The target was a cytochrome c from Lentisphaera, possibly a single domain of the full protein.

Target sequence: MKKNILLLSTLLFSCTSSEPNYHYKSVQIDEIMENMDEPTWLLNRMQKAKHPQKSDWLDQLHILQKESHDLIALNHPDTLFQDEAKRVAEAIDQFVANLPKMSLEERLDKWTFVKRSCDKCHEVYD

The binder was a 64-residue helical minibinder.

Starting sequence: DEDEEEDEEAAEAVIKELEGLDDEEAEEAIDKIIIEAIDQGKSRRFLHLLYKKFEELKKKRRKQ

Co-folded model of the target and the binder:
């Protein structure tokens, strides 16, 4: 009797592993994070470059900005997750808005701040 | 088109040179190559191809 219950639990576990609400949100989150990888990688290298152009920074920051707002748009039910996503998006928005007036040193400092905002979220939600 | 093929061939040649390096050496080399490409104003497509091909190289090494 109990062994047959384990088989049924295994089948139910397989069904629950595809639960639409959480599974759907997790896949979209993974896609968004993957789309952020290349722009982050390039911005990290621009931080080390001697003559990085503001237009090149802006191009990559616009990608991160779009992805960060797509993350908010998922309307994740965990309010802490949603609050962290909004903080990351706000940091990127401020960077984009202020970029035309920033010196190189200010760009480097602001990018470090944005990275810390991303890392804070990843420390909680890996 | 011809510019896209040139970028593809150049990125592939860079990655082939990295295949002879260990993981740490390859990371240092690609960083230098990307930073120099950024400073030289290389196309976004070329930078994208370097990123993608280097990610493919790293995935291959993890499976071996």
């Amino acid at each position: 009797m109990k062994k047959n219950i384990l088989l049924l639990s295994t089948l139910l576990f397989s069904c629950t592993s595809s639960e639409p609400n959480y599974h759907y949100k997790s896949v979209q989150i993974d896609e968004i994070m993957e789309n952020m990888d290349e722009p982050t990688w390039l911005l990290n290298r621009m931080q080390k470059a001697k003559h990085p152009q503001k237009s090149d920074w802006l191009d990559q920051l616009h990608i991160l900005q779009k992805e960060s707002h797509d993350l908010i748009a998922l309307n994740h039910p965990d309010t802490l997750f949603q609050d962290e996503a909004k903080r990351v998006a706000e940091a990127i928005d401020q960077f984009v808005a202020n970029l035309p007036k920033m010196s190189l040193e200010e760009r480097l400092d602001k990018w470090t701040f944005v990275k810390r905002s991303c890392d804070k979220c990843h420390e909680v939600y890996d | 088109d011809e510019d896209e093929e040139e970028d593809e061939e150049a990125a592939e040649a860079v990655i082939k040179e990295l295949e002879g390096l260990d993981d740490e050496e390859a990371e240092e080399a690609i960083d230098k190559i990307i930073i120099e490409a950024i400073d030289q104003g290389k196309s976004r497509r070329f930078l994208h191809l370097l990123y993608k091909k280097f990610e493919e190289l790293k995935k291959k090494r993890r499976k071996q």

The site on the target comprised helical residues from Asp37 to Lys48, the loop from Ala49 to Pro52, and a further helical patch at Asp59, Gln60 and Ile63. The binder faced it with its second and third helices. All complexes described here were computer models, and every binding outcome was a prediction, not a measurement.

Each design made one substitution in the current lead, the best binder up to that point, and was compared with it. The starting sequence was the first lead.

## Design 1: position 49

The binder received phenylalanine in place of Leu49, a third-helix residue with no lasting target contact. The substitution was predicted to be neutral and was not kept. The aromatic ring did not engage the target either.

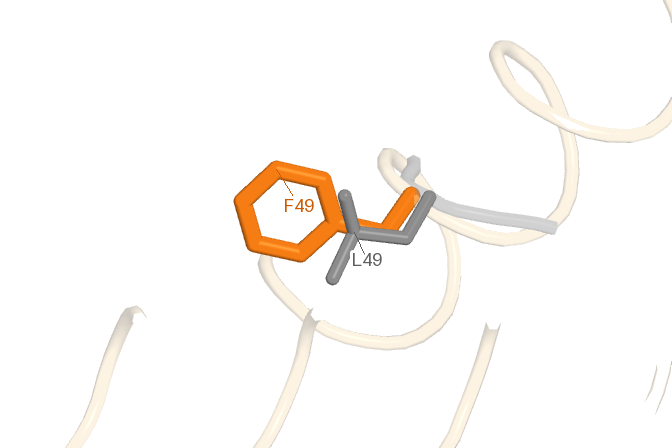
Phenylalanine in place of Leu49, with no target residue near enough to draw; close-ups show old side chains in gray, new ones in orange and target residues in blue. Throughout, dashed lines are the polar contacts of just the one model drawn; some don't hold up in repeat predictions, and the text doesn't count them.

## Design 2: position 51

This design had lysine in place of Tyr51, whose third-helix ring lay against the target's Asp37, Glu38 and Trp41. It was predicted to be strongly deleterious and was dropped. Lysine formed a salt bridge with Asp37 and still touched Glu38 and Trp41, while the binder's Ile30 lost contact with Trp41. A charge pair apparently could not replace a broad aromatic surface.

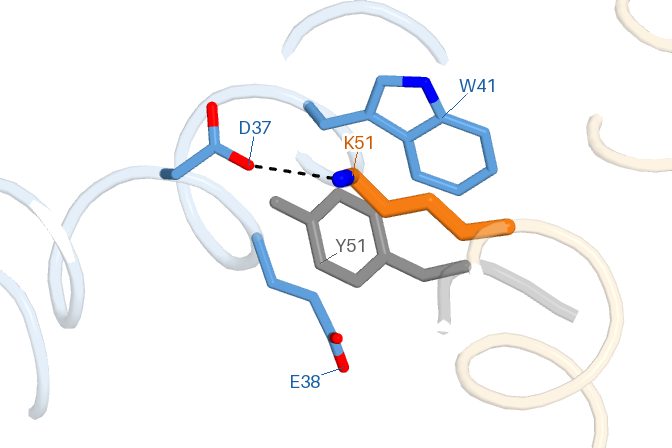
Lysine in place of Tyr51, with target Asp37, Glu38 and Trp41.

## Design 3: position 51

Glutamine in place of Tyr51 changed the same contact with the target's Asp37, Glu38 and Trp41. The predicted effect was severely deleterious, so tyrosine stayed. No reliable bound arrangement emerged, leaving the new contacts unknown. Since an uncharged side chain also fared badly, loss of the ring was the likely common cause.

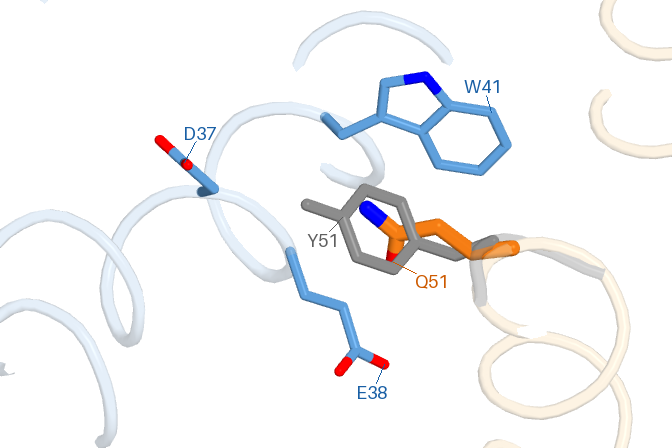
Glutamine in place of Tyr51, with target Asp37, Glu38 and Trp41.

## Design 4: position 48

The third helix carried asparagine in place of His48, which rested against the target's Glu38 and hydrogen-bonded to it. This was predicted to be deleterious and was discarded. Asparagine preserved both interactions, although the binder's Tyr51 no longer touched the target's Asp37. The hydrogen bond alone was evidently not enough, and histidine's size and shape may have fitted the space better.

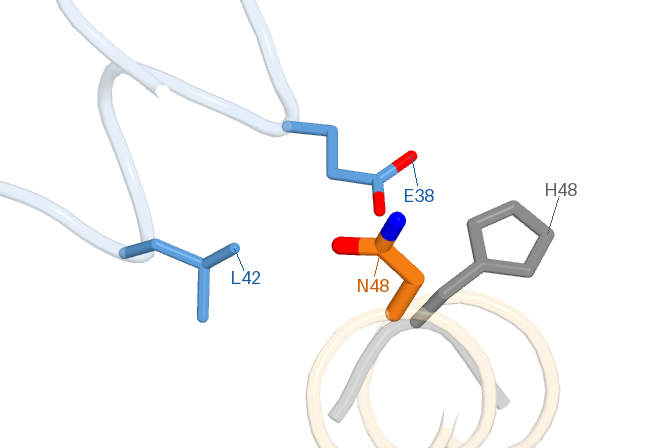
Asparagine in place of His48, with target Glu38 and Leu42.

## Design 5: position 38

On the second helix, Ile38 nestled against the target's Arg45 and Met46. Lysine in place of Ile38 was predicted to be highly deleterious, and the current lead stood. The variant could not be placed on the target with confidence. It probably suffered both from losing a hydrophobic contact and from bringing a positive charge close to Arg45.

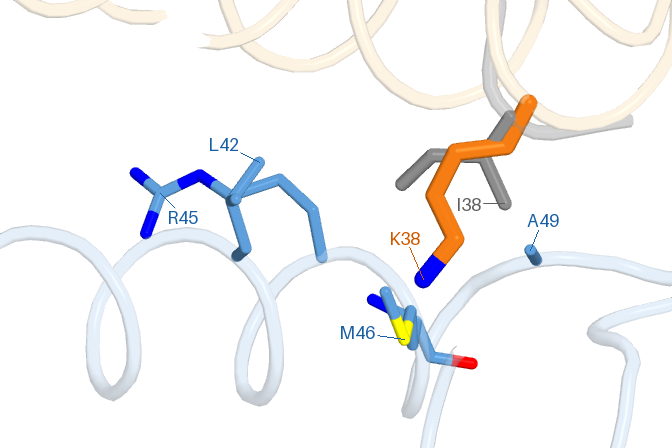
Lysine in place of Ile38, overlaid on the earlier design's pose, with target Leu42, Arg45, Met46 and Ala49.

## Design 6: position 50

The binder received isoleucine in place of Leu50, a third-helix residue with no lasting target contact. The substitution was predicted to be beneficial, and this design became the current lead. Isoleucine made no persistent contact either, so direct interactions did not explain the gain. An indirect effect on the binder's own helices was possible.

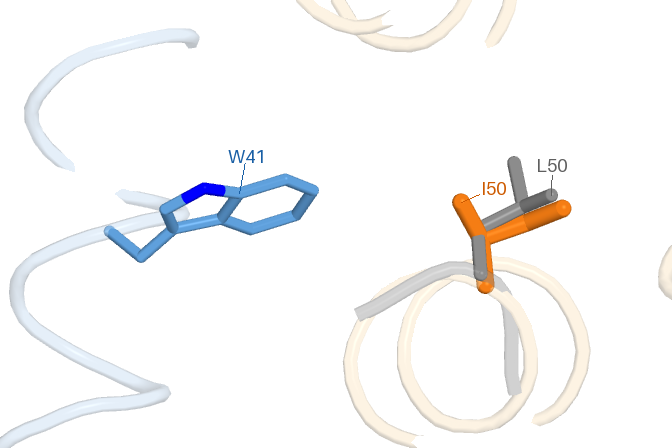
Isoleucine in place of Leu50, with target Trp41.

## Design 7: position 10

Glutamate in place of Ala10 altered a first-helix position away from the interface. The prediction was neutral, and alanine was retained. The added negative charge found no partner on the target.

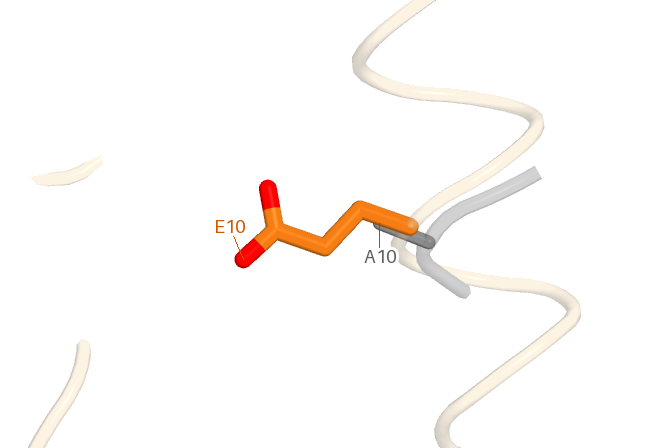
Glutamate in place of Ala10, with no target residue near enough to draw.

## Design 8: position 54

This design had tyrosine in place of Phe54, on the third helix and out of contact with the target. It was predicted to be neutral and was not adopted. Tyrosine also stayed clear of the target. A salt bridge appeared between the binder's Glu27 and the target's Arg45, without any evident benefit.

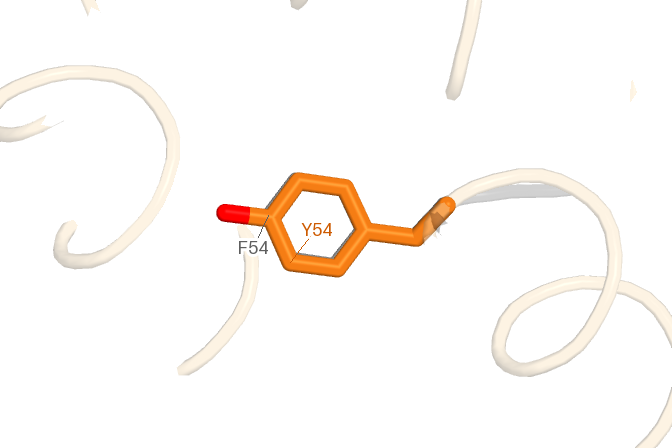
Tyrosine in place of Phe54, with no target residue near enough to draw.

## Design 9: position 59

Late in the third helix, the binder took alanine in place of Lys59, which had no regular partner on the target. Predicted binding was essentially unchanged, and lysine stayed. Alanine made no contact either, suggesting that this charge mattered little to recognition.

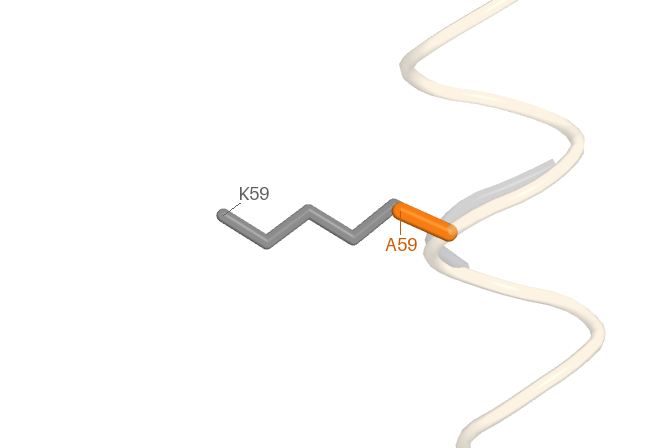
Alanine in place of Lys59, with no target residue near enough to draw.

## Design 10: position 35

Valine in place of Ile35 shortened a second-helix side chain that lay against the target's Arg45, Lys48 and Ala49. The substitution was predicted to be neutral and was not carried forward. Valine reached the same residues, so a smaller branched hydrophobe seemed sufficient. The binder's Ile30 lost its contact with the target's Trp41 at no apparent cost.

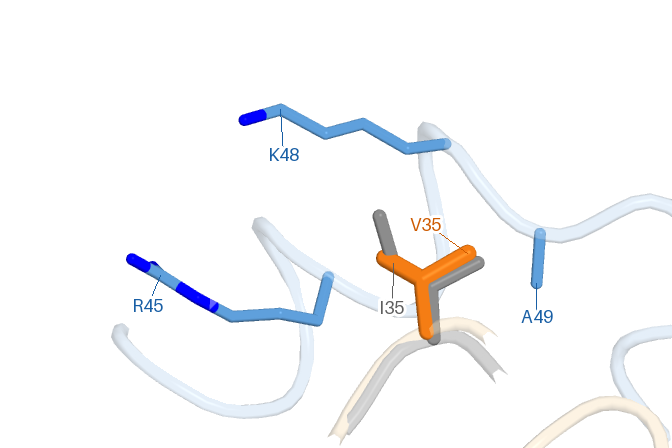
Valine in place of Ile35, with target Arg45, Lys48 and Ala49.

## Design 11: position 51

In the current lead, the binder's Tyr51 touched the target's Glu38 and Trp41. Glutamate in place of Tyr51 was predicted to be strongly deleterious and was rejected. The modeling gave no trustworthy pose. Repulsion from the target's Asp37 and Glu38 may have contributed, but positive, uncharged and negative replacements had all fared badly, which pointed mainly to the missing ring.

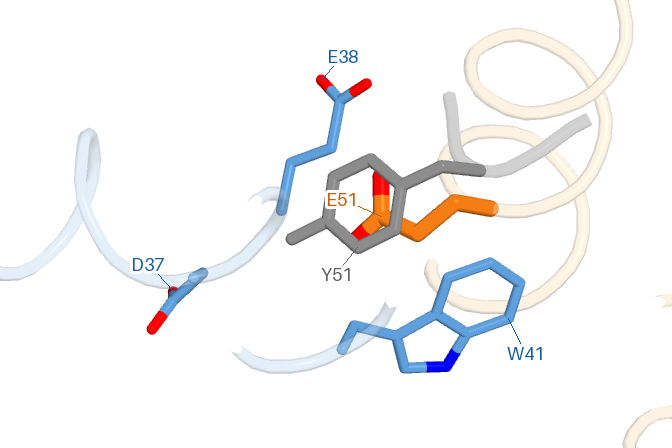
Glutamate in place of Tyr51, with target Asp37, Glu38 and Trp41.

## Design 12: position 48

The binder received tyrosine in place of His48, the hydrogen-bonding partner of the target's Glu38. A heavily deleterious effect was predicted, so histidine remained. Tyrosine touched the target's Glu38 and Leu42 and hydrogen-bonded to its Gln60, but the hydrogen bond to Glu38 was gone. Elsewhere, the binder's Ile38 gained contact with Leu42, while its Ile30 and Arg44 parted from the target's Trp41 and Asp59, respectively. The larger ring probably shifted the interface. Together with the asparagine result, this suggested a close fit around histidine.

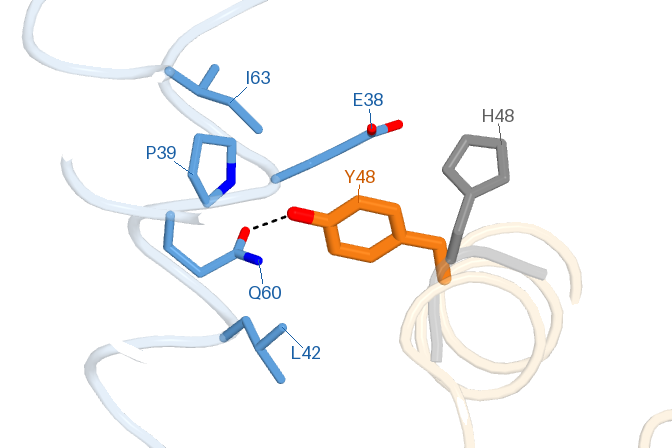
Tyrosine in place of His48, with target Glu38, Pro39, Leu42, Gln60 and Ile63.

## Design 13: position 39

Alanine in place of Asp39 trimmed a second-helix residue that touched the target's Ala49 and Lys50 and hydrogen-bonded to the backbone of its Lys50 and His51. This was predicted to be deleterious and was not kept. Alanine had no lasting target contact, and the binder's Ile38 lost touch with Ala49. The carboxylate had likely anchored this end of the helix to the target's loop, which a methyl group could not do.

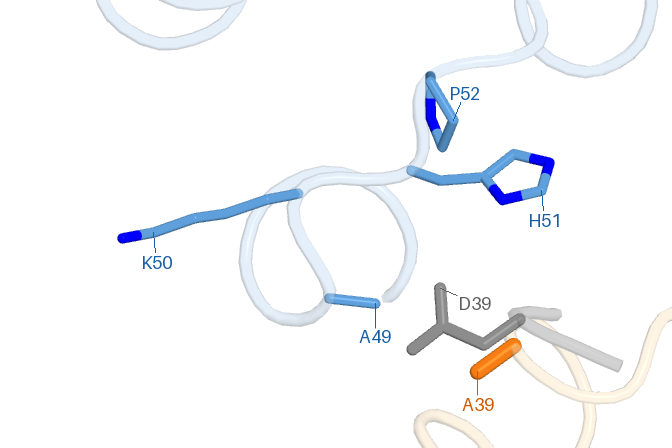
Alanine in place of Asp39, with target Ala49, Lys50, His51 and Pro52.

## Design 14: position 44

The third helix carried lysine in place of Arg44, which leaned against the target's Asp59 in the current lead. The outcome was predicted to be neutral, and arginine was retained. Lysine kept the contact and formed a salt bridge with Asp59. That bridge may have added little because exposed charge pairs compete with water.

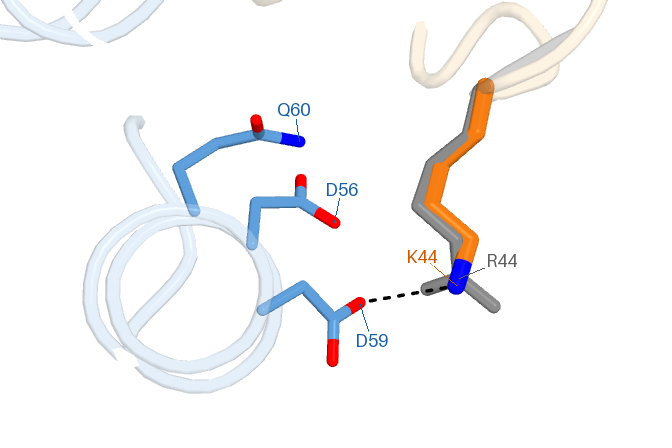
Lysine in place of Arg44, with target Asp56, Asp59 and Gln60.

## Design 15: position 50

This design had arginine in place of Ile50, which lacked any persistent target contact. It was predicted to be beneficial and took over as the current lead. Arginine also formed no steady interaction, although the target's Trp41 was nearby. The contacts again left the gain unexplained, and since both isoleucine and arginine had improved on leucine, no simple preference for charge or hydrophobicity accounted for it.

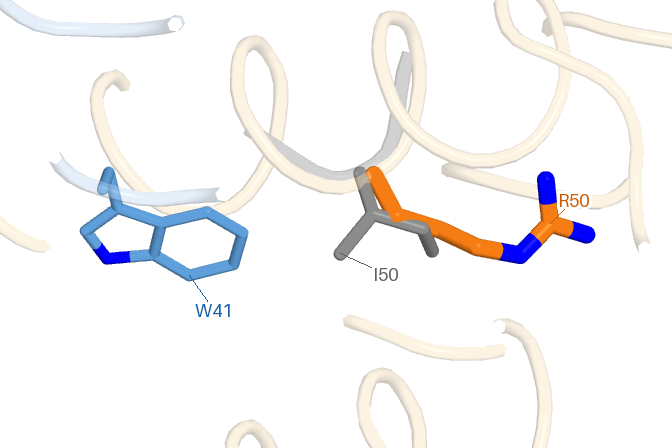
Arginine in place of Ile50, with target Trp41.

## Design 16: position 34

On the second helix, Ile34 sat against the target's Trp41 and Arg45. Leucine in place of Ile34 was predicted to be deleterious and was set aside. Leucine touched the same residues, so no lost partner explained the decline. The two side chains are isomers, and isoleucine's branching close to the backbone may have matched this surface better.

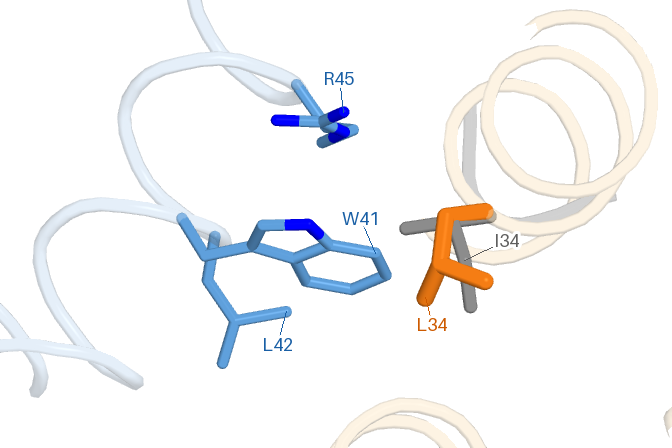
Leucine in place of Ile34, with target Trp41, Leu42 and Arg45.

## Design 17: position 3

Near its amino terminus, the binder took glutamate in place of Asp3, a first-helix residue clear of the target. The substitution was predicted to be neutral and was not retained. The longer side chain kept the same charge and remained outside the interface.

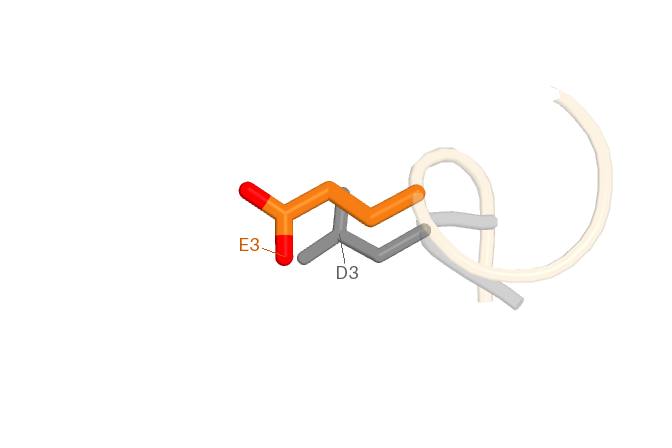
Glutamate in place of Asp3, with no target residue near enough to draw.

## Design 18: position 5

Alanine in place of Glu5 removed a first-helix charge that had no target partner. With a neutral effect predicted, the current lead was unchanged. Alanine did not reach the target either. The binder's Arg44 gained a salt bridge with the target's Asp59, which again brought no evident advantage.

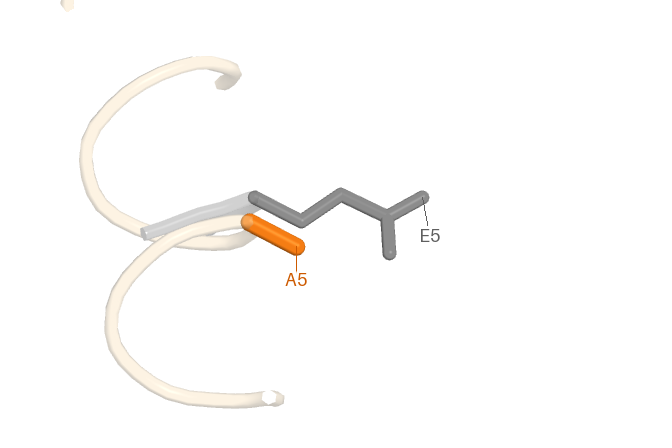
Alanine in place of Glu5, with no target residue near enough to draw.

## Design 19: position 44

The binder received histidine in place of Arg44, the residue resting against the target's Asp59. This was predicted to be neutral, and arginine stayed. Histidine gave up the Asp59 contact and hydrogen-bonded to the target's Gln60 instead. The position seemed to accept different polar side chains and partners.

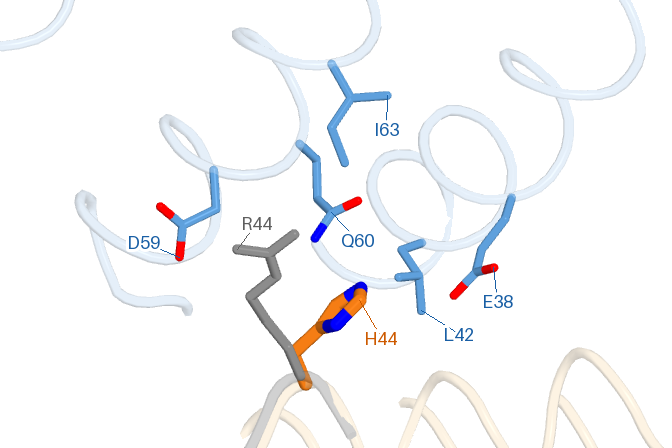
Histidine in place of Arg44, with target Glu38, Leu42, Asp59, Gln60 and Ile63.

## The final binder and what the target favored

Design 15 was the best overall. It differed from the start only by arginine in place of Leu50, reached by way of isoleucine. It was predicted to be greatly improved over the starting binder, with a confidently modeled interface.

Final sequence: DEDEEEDEEAAEAVIKELEGLDDEEAEEAIDKIIIEAIDQGKSRRFLHLRYKKFEELKKKRRKQ

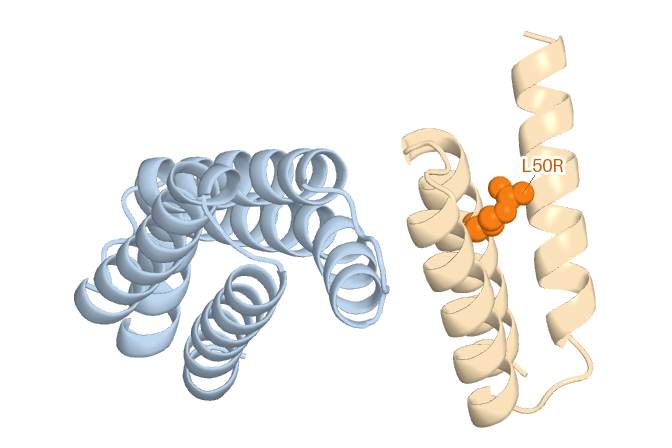
The whole final complex, with the target in pale blue, the binder in pale orange and the side chain that differs from the start as orange spheres.

On the binder's second helix, the predictions favored branched hydrophobic side chains: Ile34 against the target's Trp41 and Arg45, Ile38 against its Arg45, Met46, Ala49 and Pro52, and isoleucine or valine at position 35. They also favored Asp39, which hydrogen-bonded to the backbone of the target's loop. On the third helix they favored the aromatic Tyr51 against the target's Glu38 and Trp41, and His48 hydrogen-bonded to Glu38. Position 44 accepted arginine, lysine or histidine. Arginine was the best residue tried at position 50, for reasons the contacts did not reveal.

Other modeled contacts were never tested by substitution. The binder's Glu27 paired with the target's Arg45, Asp31 with Arg45 and Lys48, Ile30 met Trp41, and Leu47 met Leu42.

The predictions argued against replacing the binder's Tyr51 with a flexible polar or charged residue, putting lysine at position 38, shrinking or enlarging His48, removing the Asp39 carboxylate, or using leucine at position 34. Overall, they favored preserving close-fitting side chains around the target's Glu38, Trp41 and Arg45, along with the hydrogen bonds to its loop, over adding salt bridges.